How can a binder grip a surface where small alanines lie among bulky hydrophobic side chains, with charged groups close by? It has to cover the nonpolar surface without stranding a charge away from water. This is the problem posed by a largely helical site on an IraD/Gp25-like domain-containing protein from Oxalobacteraceae.

Target sequence: MSGMNARTGHAMNRLAHIRQSLVDILTTPIGSRLMRRTYGSEVPELIDQPLNGATVLRIYAATAYAVMLWEPRISLTGIALERGTDGKATLILDGMADGDPVSLVVPV

Starting 77-residue minibinder: NNVGTPAENARKIRVFRRILFGGLRILSEFYSEEGLKEGARAVIPWAERDARANEAAGRDDWAQPRWLQVEVLEEVA

The predicted pose of the binder on its target:
Amino acid sequence: MSGMNARTGHAMNRLAHIRQSLVDILTTPIGSRLMRRTYGSEVPELIDQPLNGATVLRIYAATAYAVMLWEPRISLTGIALERGTDGKATLILDGMADGDPVSLVVPV
Amino acid sequence: NNVGTPAENARKIRVFRRILFGGLRILSEFYSEEGLKEGARAVIPWAERDARANEAAGRDDWAQPRWLQVEVLEEVA
């Protein structure tokens, strides 16, 4: 244990763990883990499809669903999807963690 | 796993409303109104199929949040 105890330091460590959990959830296809077949999300399958209004809305629904099931430490308040011409996609997740607003960037 | 109390379900519905209505408002800047309505109508059967599949597998606690999403989407479509 360090000789220093800072509240903001503890909050940043917890937020880093939440971010890592969100990355794991949103990049793990449902059914891909032999010991936990329900774990993950439909996002990996959806993000490979042509981007239209229905697909984006499905991504938002799938994200909110998976986060609610697997990462209860954050309550989502908003989702944005950004996708570059190189095919890389990023989910911007806004929410509340421990009563504080947070914004987390999740490459998918 | 718990299906949840009425208060927990109301909280889940508020989250889903915020995400889905917020998403539609943002998407309206990029897609036609008709495209957005068709998209919302398409999402309902997709969510229903997932909910029914989970029920058939005995995973009612995974099905219930999908049914709540269906309720919210029906308000949009």

Every structure and binding outcome here is computed, not measured. Each variant edits the binder and is compared with the parent, the best design so far.

Is the Leu27Phe/Trp46Val variant predicted to bind more strongly? In the parent, Leu27 touches target Val56, and Trp46 spans target Glu42, Arg58, Ala61 and Ala62. No, predicted binding is far weaker, with no reliable pose. Valine probably cannot cover what the indole does, though the larger residue at 27 may also interfere.

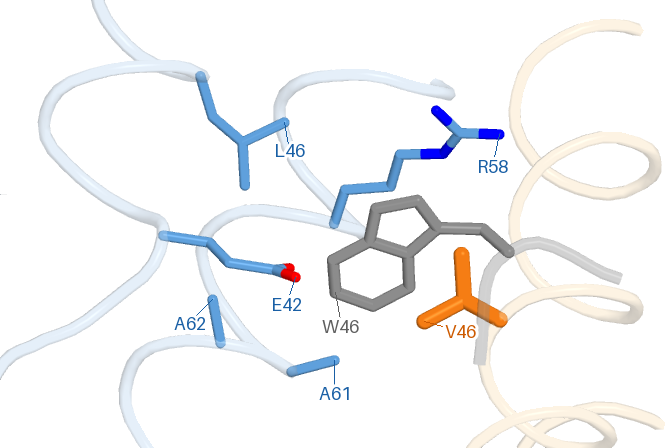
Trp46Val near target Glu42, Arg58 and Ala61, with the old side chain gray, the new one orange and target residues blue. Dashes in these pictures mark polar contacts in a single prediction; the text follows the consensus of the predictions, so the two can differ.

True or false: Ala42Asp with Arg66Ile would cost some binding? Ala42 grazes target Arg58, while Arg66 forms a salt bridge with target Glu42 and lies against Tyr65. True, the predicted loss is large, and the binder's placement becomes uncertain. Removing the Arg66 charge pair is a plausible cause.

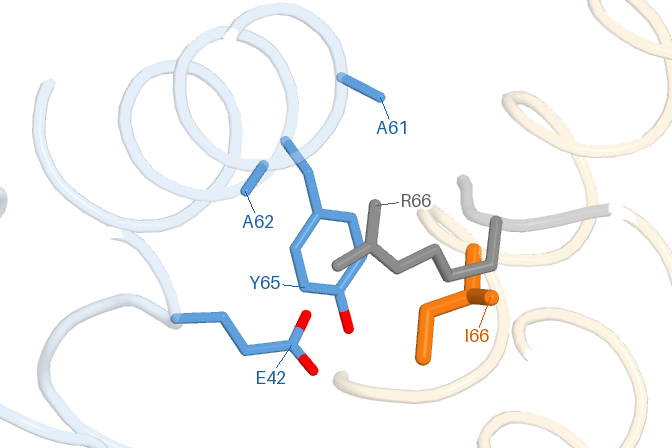
Arg66Ile, overlaid on the parent's pose, near target Glu42 and Tyr65.

How would Ala42Glu with Ala47Leu change engagement? Ala42 only just reaches target Arg58, and Ala47 has no consistent contact. Predicted engagement strengthens greatly, and this variant becomes the parent. Binder Glu42 forms a salt bridge with target Arg58, while Leu47 merely brushes target Ala61. The new charge pair is the likelier contributor, though neither edit is tested alone.

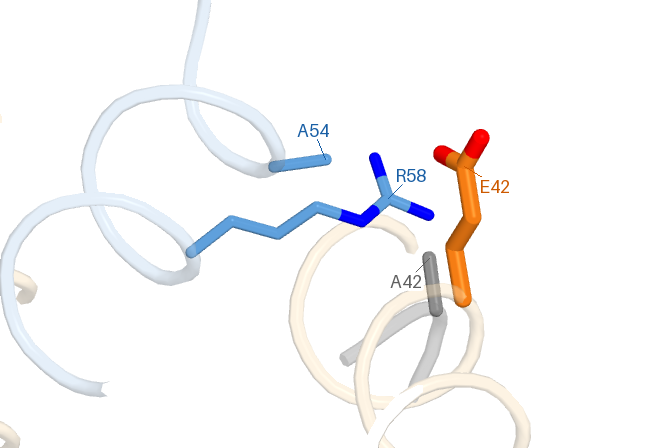
Ala42Glu beside target Ala54 and Arg58.

Should Phe16Tyr and Ala40Leu go into affinity maturation? Phe16 rests on target Ala64 and Met68, and Ala40 skims target Leu57. No, they are predicted to undermine binding. Both new residues touch what the old ones do, so the contacts leave the decline unexplained.

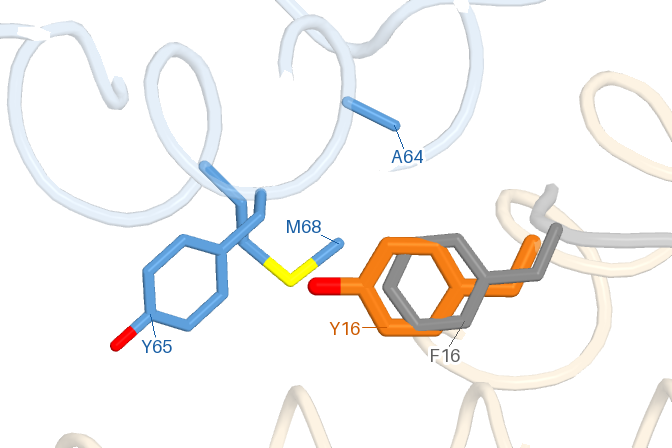
Phe16Tyr beside target Ala64, Tyr65 and Met68.

Is the Lys12Met/Gly39Ile variant expected to bind more tightly? Lys12 lies against target Met68, and Gly39 hardly reaches target Ala54 and Leu57. Yes, predicted binding improves, and both edits carry forward. Met12 keeps the Met68 contact, while Ile39 covers target Gly53, Ala54 and Leu57, probably filling space that glycine leaves empty. Binder Tyr31 also gains a hydrogen bond to the target's Gly53 backbone.

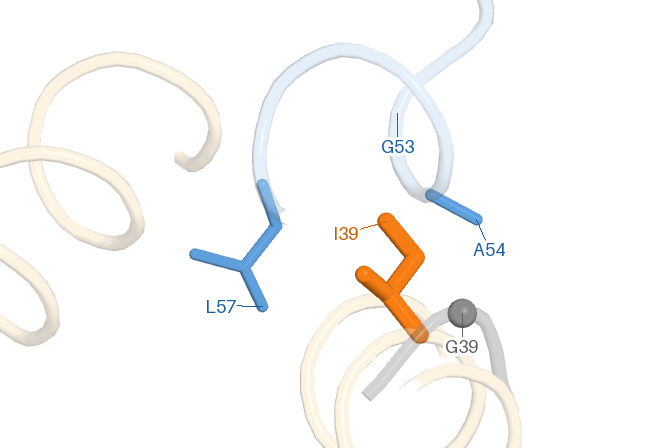
Gly39Ile beside target Gly53, Ala54 and Leu57.

True or false: Ile19Leu with Glu42Tyr would reduce binding? Ile19 sits between the target's helical Tyr60 and Ala64 and its strand from Leu76 to Ile79. Binder Glu42 touches target Ala54 and pairs with Arg58. True, predicted binding falls sharply, and no dependable complex emerges. The lost charge and the altered branching at 19 could both contribute.

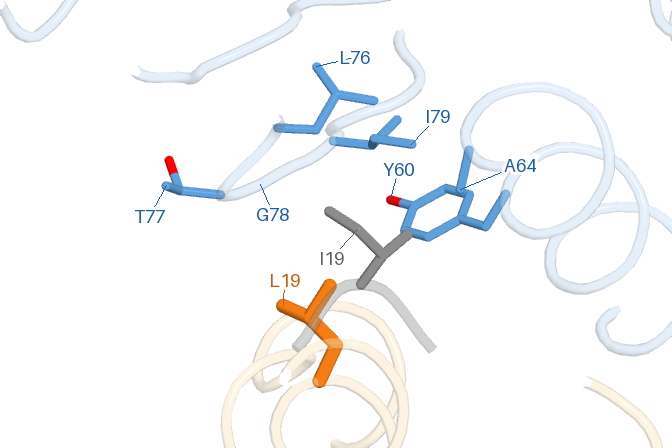
Ile19Leu, overlaid on the parent's pose, near target Tyr60, Ala64 and Leu76 to Ile79.

How would Met12Tyr with Trp62Phe affect engagement? Met12 touches target Met68. Trp62, in the third helix, meets target Thr38, Leu69 and Trp70 and hydrogen-bonds through its backbone to Tyr65. Modelled engagement strengthens, giving a new parent. Both replacements keep those contacts, while binder Phe16 gains target Tyr65 and binder Arg18 hydrogen-bonds to the target's Leu76 backbone. The first helix may be settling more snugly.

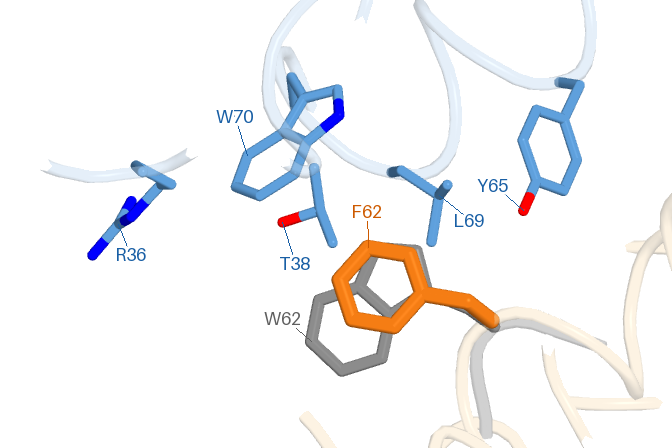
Trp62Phe among target Thr38, Tyr65, Leu69 and Trp70.

Should Glu42Val and Leu73Phe be carried forward? Binder Glu42 pairs with target Arg58, and Leu73 leans on target Leu57. No, predicted binding suffers severely, with no trustworthy pose. Valine cannot form the salt bridge, and phenylalanine may crowd Leu57.

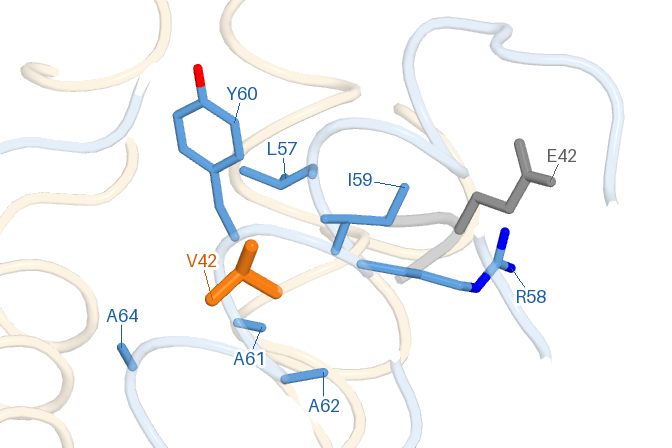
Glu42Val, overlaid on the parent's pose, near target Leu57, Arg58 and Ala61.

Is the Ile19Tyr/Ile26Phe variant predicted to bind more strongly? Ile19 bridges the target's helix and strand, and both isoleucines touch target Tyr60. No, it is predicted to bind far more weakly. Tyr19 retains only target Thr77 and Ile79, and Phe26 just grazes target Leu81. Neither holds Tyr60, suggesting that the rings fit this groove poorly.

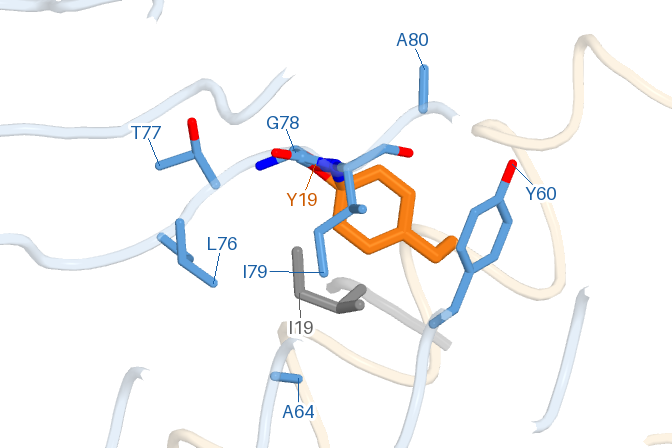
Ile19Tyr among target Tyr60, Ala64, Thr77 and Ile79.

True or false: Tyr12Lys with Gln69Met would cost some binding? Tyr12 rests on target Met68, while Gln69 touches target Ala61 and hydrogen-bonds to its backbone. False, predicted binding is about the same, and the parent stays. Lys12 still reaches Met68, and Met69 lies against target Ala61 and Tyr65. That packing, with a new hydrogen bond from binder Arg66 to Tyr65, may offset the lost bonds to the target's Ala61 and Leu76 backbones.

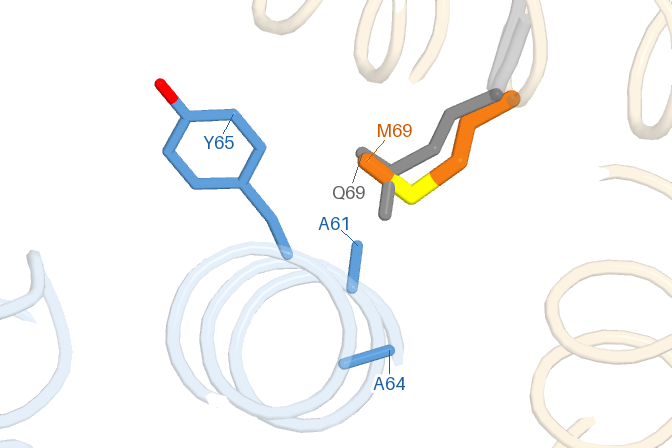
Gln69Met beside target Ala61, Ala64 and Tyr65.

What would Glu42Trp with Arg66Trp do to engagement? The parent's residues form salt bridges with target Arg58 and Glu42, respectively. Predicted engagement weakens drastically, and the binder cannot be placed with confidence. Two bulky, neutral rings probably leave both target charges without partners.

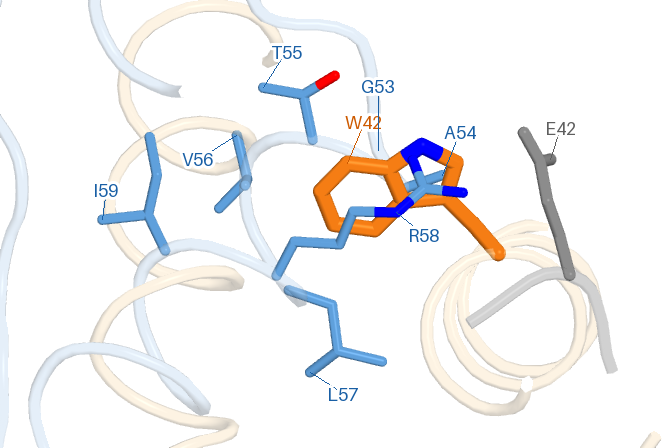
Glu42Trp, overlaid on the parent's pose, near target Ala54, Leu57 and Arg58.

Do Phe62Asp and Arg66Tyr belong in affinity maturation? Phe62 nestles against target Thr38, Leu69 and Trp70, and Arg66 engages target Glu42 and Tyr65. No, computed binding is far worse. Asp62 only brushes target Tyr65, Tyr66 scarcely reaches target Glu42, and the salt bridge to target Arg58 also disappears. A carboxylate likely suits the hydrophobic patch poorly, compounding the loss of both charge pairs.

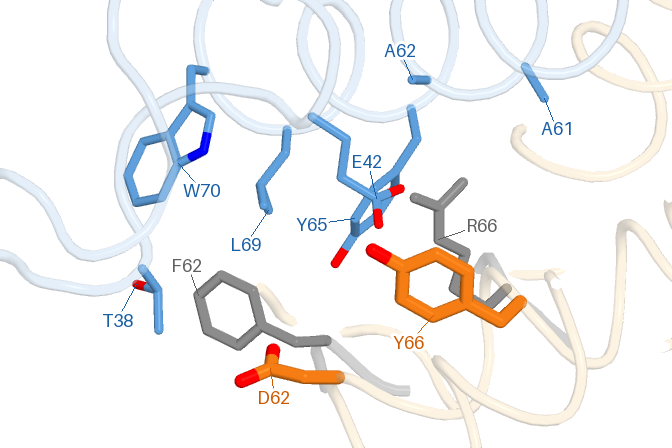
Phe62Asp and Arg66Tyr near target Thr38, Glu42, Tyr65, Leu69 and Trp70.

Is the Ile26Trp/Arg59Tyr variant expected to bind more tightly? Ile26 touches target Tyr60, and Arg59, in a binder loop, touches target Thr38. No, predicted binding is comparable, so the parent is kept. Trp26 contacts target Val56 instead, and Tyr59 stays on Thr38, suggesting that these positions have some latitude.

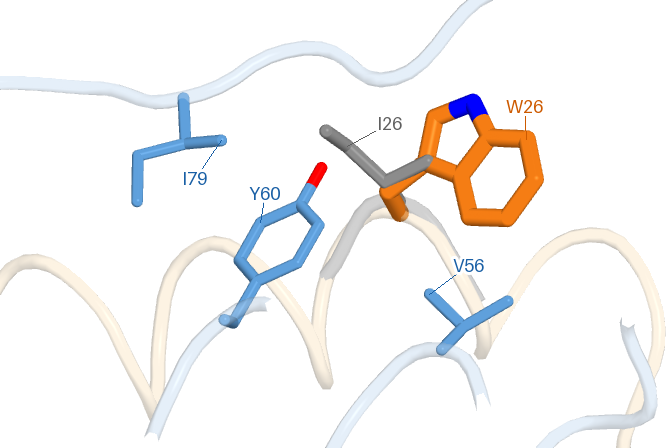
Ile26Trp near target Val56, Tyr60 and Ile79.

True or false: Arg66Met with Gln69Thr would reduce binding? Arg66 pairs with target Glu42, and Gln69 bonds to the target's Ala61 backbone. True, much predicted binding is lost. The replacements make only glancing contact with those partners, and the bridge to target Arg58 goes too. Since an earlier variant tolerates methionine at 69, losing Arg66 is the stronger suspect, although threonine may simply be too short.

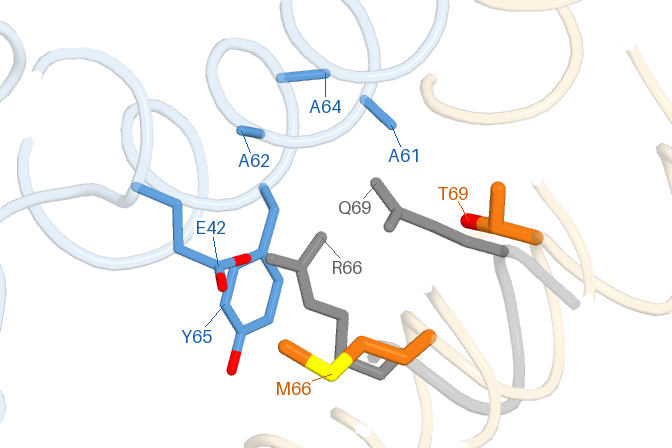
Arg66Met and Gln69Thr near target Glu42, Ala61 and Tyr65.

How would Arg11Leu with Tyr31Leu change engagement? Arg11 lies along target Met68, while Tyr31, in a loop, touches target Gly53 and bonds to its backbone. Modelled engagement weakens greatly, leaving no convincing pose. Leucine lacks tyrosine's hydrogen-bonding hydroxyl, which may matter, but the effect of Arg11Leu cannot be separated out.

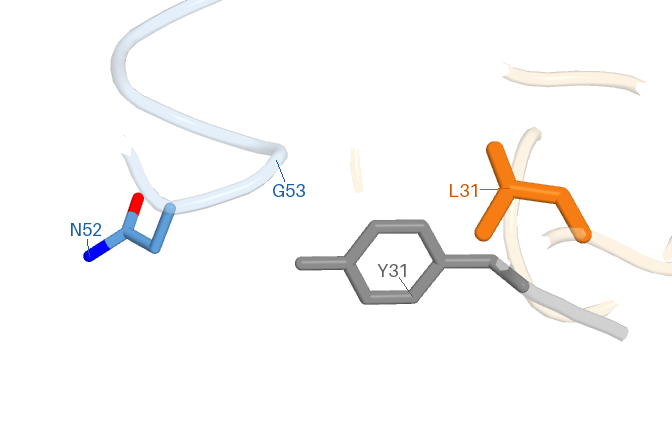
Tyr31Leu, overlaid on the parent's pose, near target Asn52 and Gly53.

Should Glu42Met and Trp46Gln be adopted? Binder Glu42 pairs with target Arg58, and Trp46 covers target Glu42, Leu46 and Arg58. No, they are predicted to undermine binding badly. Met42 only skims target Ala54. Target Arg58 gains a hydrogen bond from Gln46 and a salt bridge with binder Asp50, but these apparently cannot replace the original charge pair and the indole's broad cover.

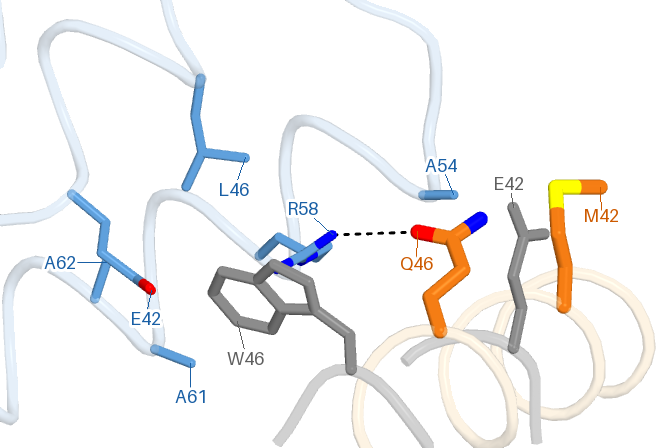
Trp46Gln and Glu42Met near target Glu42, Leu46, Ala54 and Arg58.

Is the Ile19Leu/Tyr31His variant predicted to bind more strongly? Ile19 fills the target's groove between helix and strand, and Tyr31 bonds to target Gly53. No, predicted binding is far weaker, and the pose shifts. Leu19 loses target Tyr60, Ala64 and Leu76, and His31 finds no lasting contact. Different branching and a shorter reach may together unseat the binder.

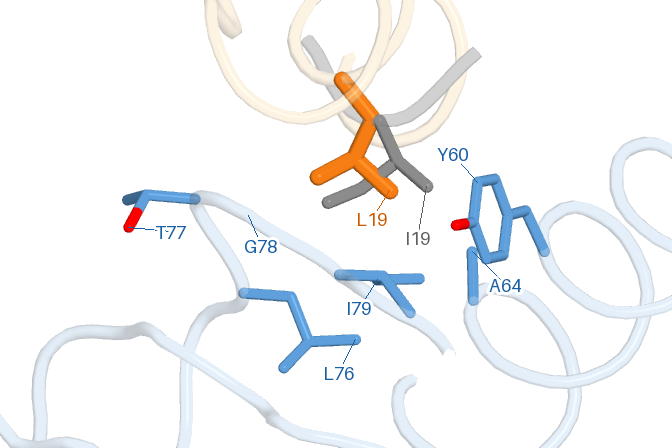
Ile19Leu near target Tyr60, Ala64 and Leu76 to Ile79.

The best design overall carries Lys12Tyr, Gly39Ile, Ala42Glu, Ala47Leu and Trp62Phe. It has a confidently modelled interface and is predicted to bind far better than the start.

Final sequence: NNVGTPAENARYIRVFRRILFGGLRILSEFYSEEGLKEIAREVIPWLERDARANEAAGRDDFAQPRWLQVEVLEEVA

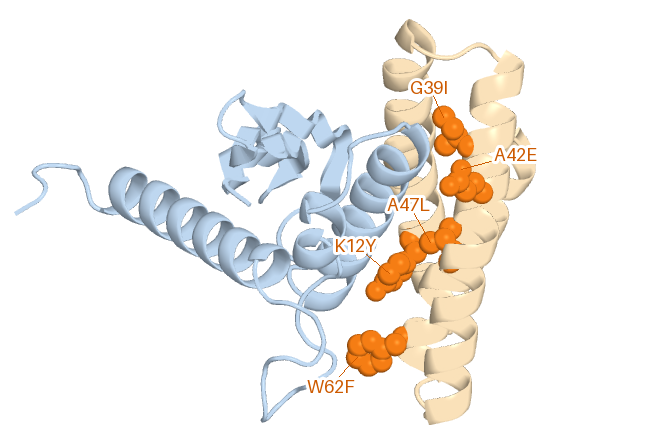
The final complex, with the target pale blue, the binder pale orange and side chains that differ from the start as orange spheres.

For this target, the predictions favor close hydrophobic packing supported by two charge pairs: binder Glu42 with target Arg58, and binder Arg66 with target Glu42. Because the edits come in pairs, preferences at single positions remain inferences. On the binder, they point to isoleucine at 19 for the groove, isoleucine at 39 over target Gly53 and Ala54, a broad tryptophan at 46, an aromatic ring at 62 against target Leu69 and Trp70, and a hydrogen-bonding tyrosine at 31.

Binder positions 12 and 59 appear more forgiving, as do 26 for tryptophan and 69 for methionine. The predictions argue against removing either salt bridge, shrinking Trp46, putting an acid at 62, or reshaping Ile19, even to leucine.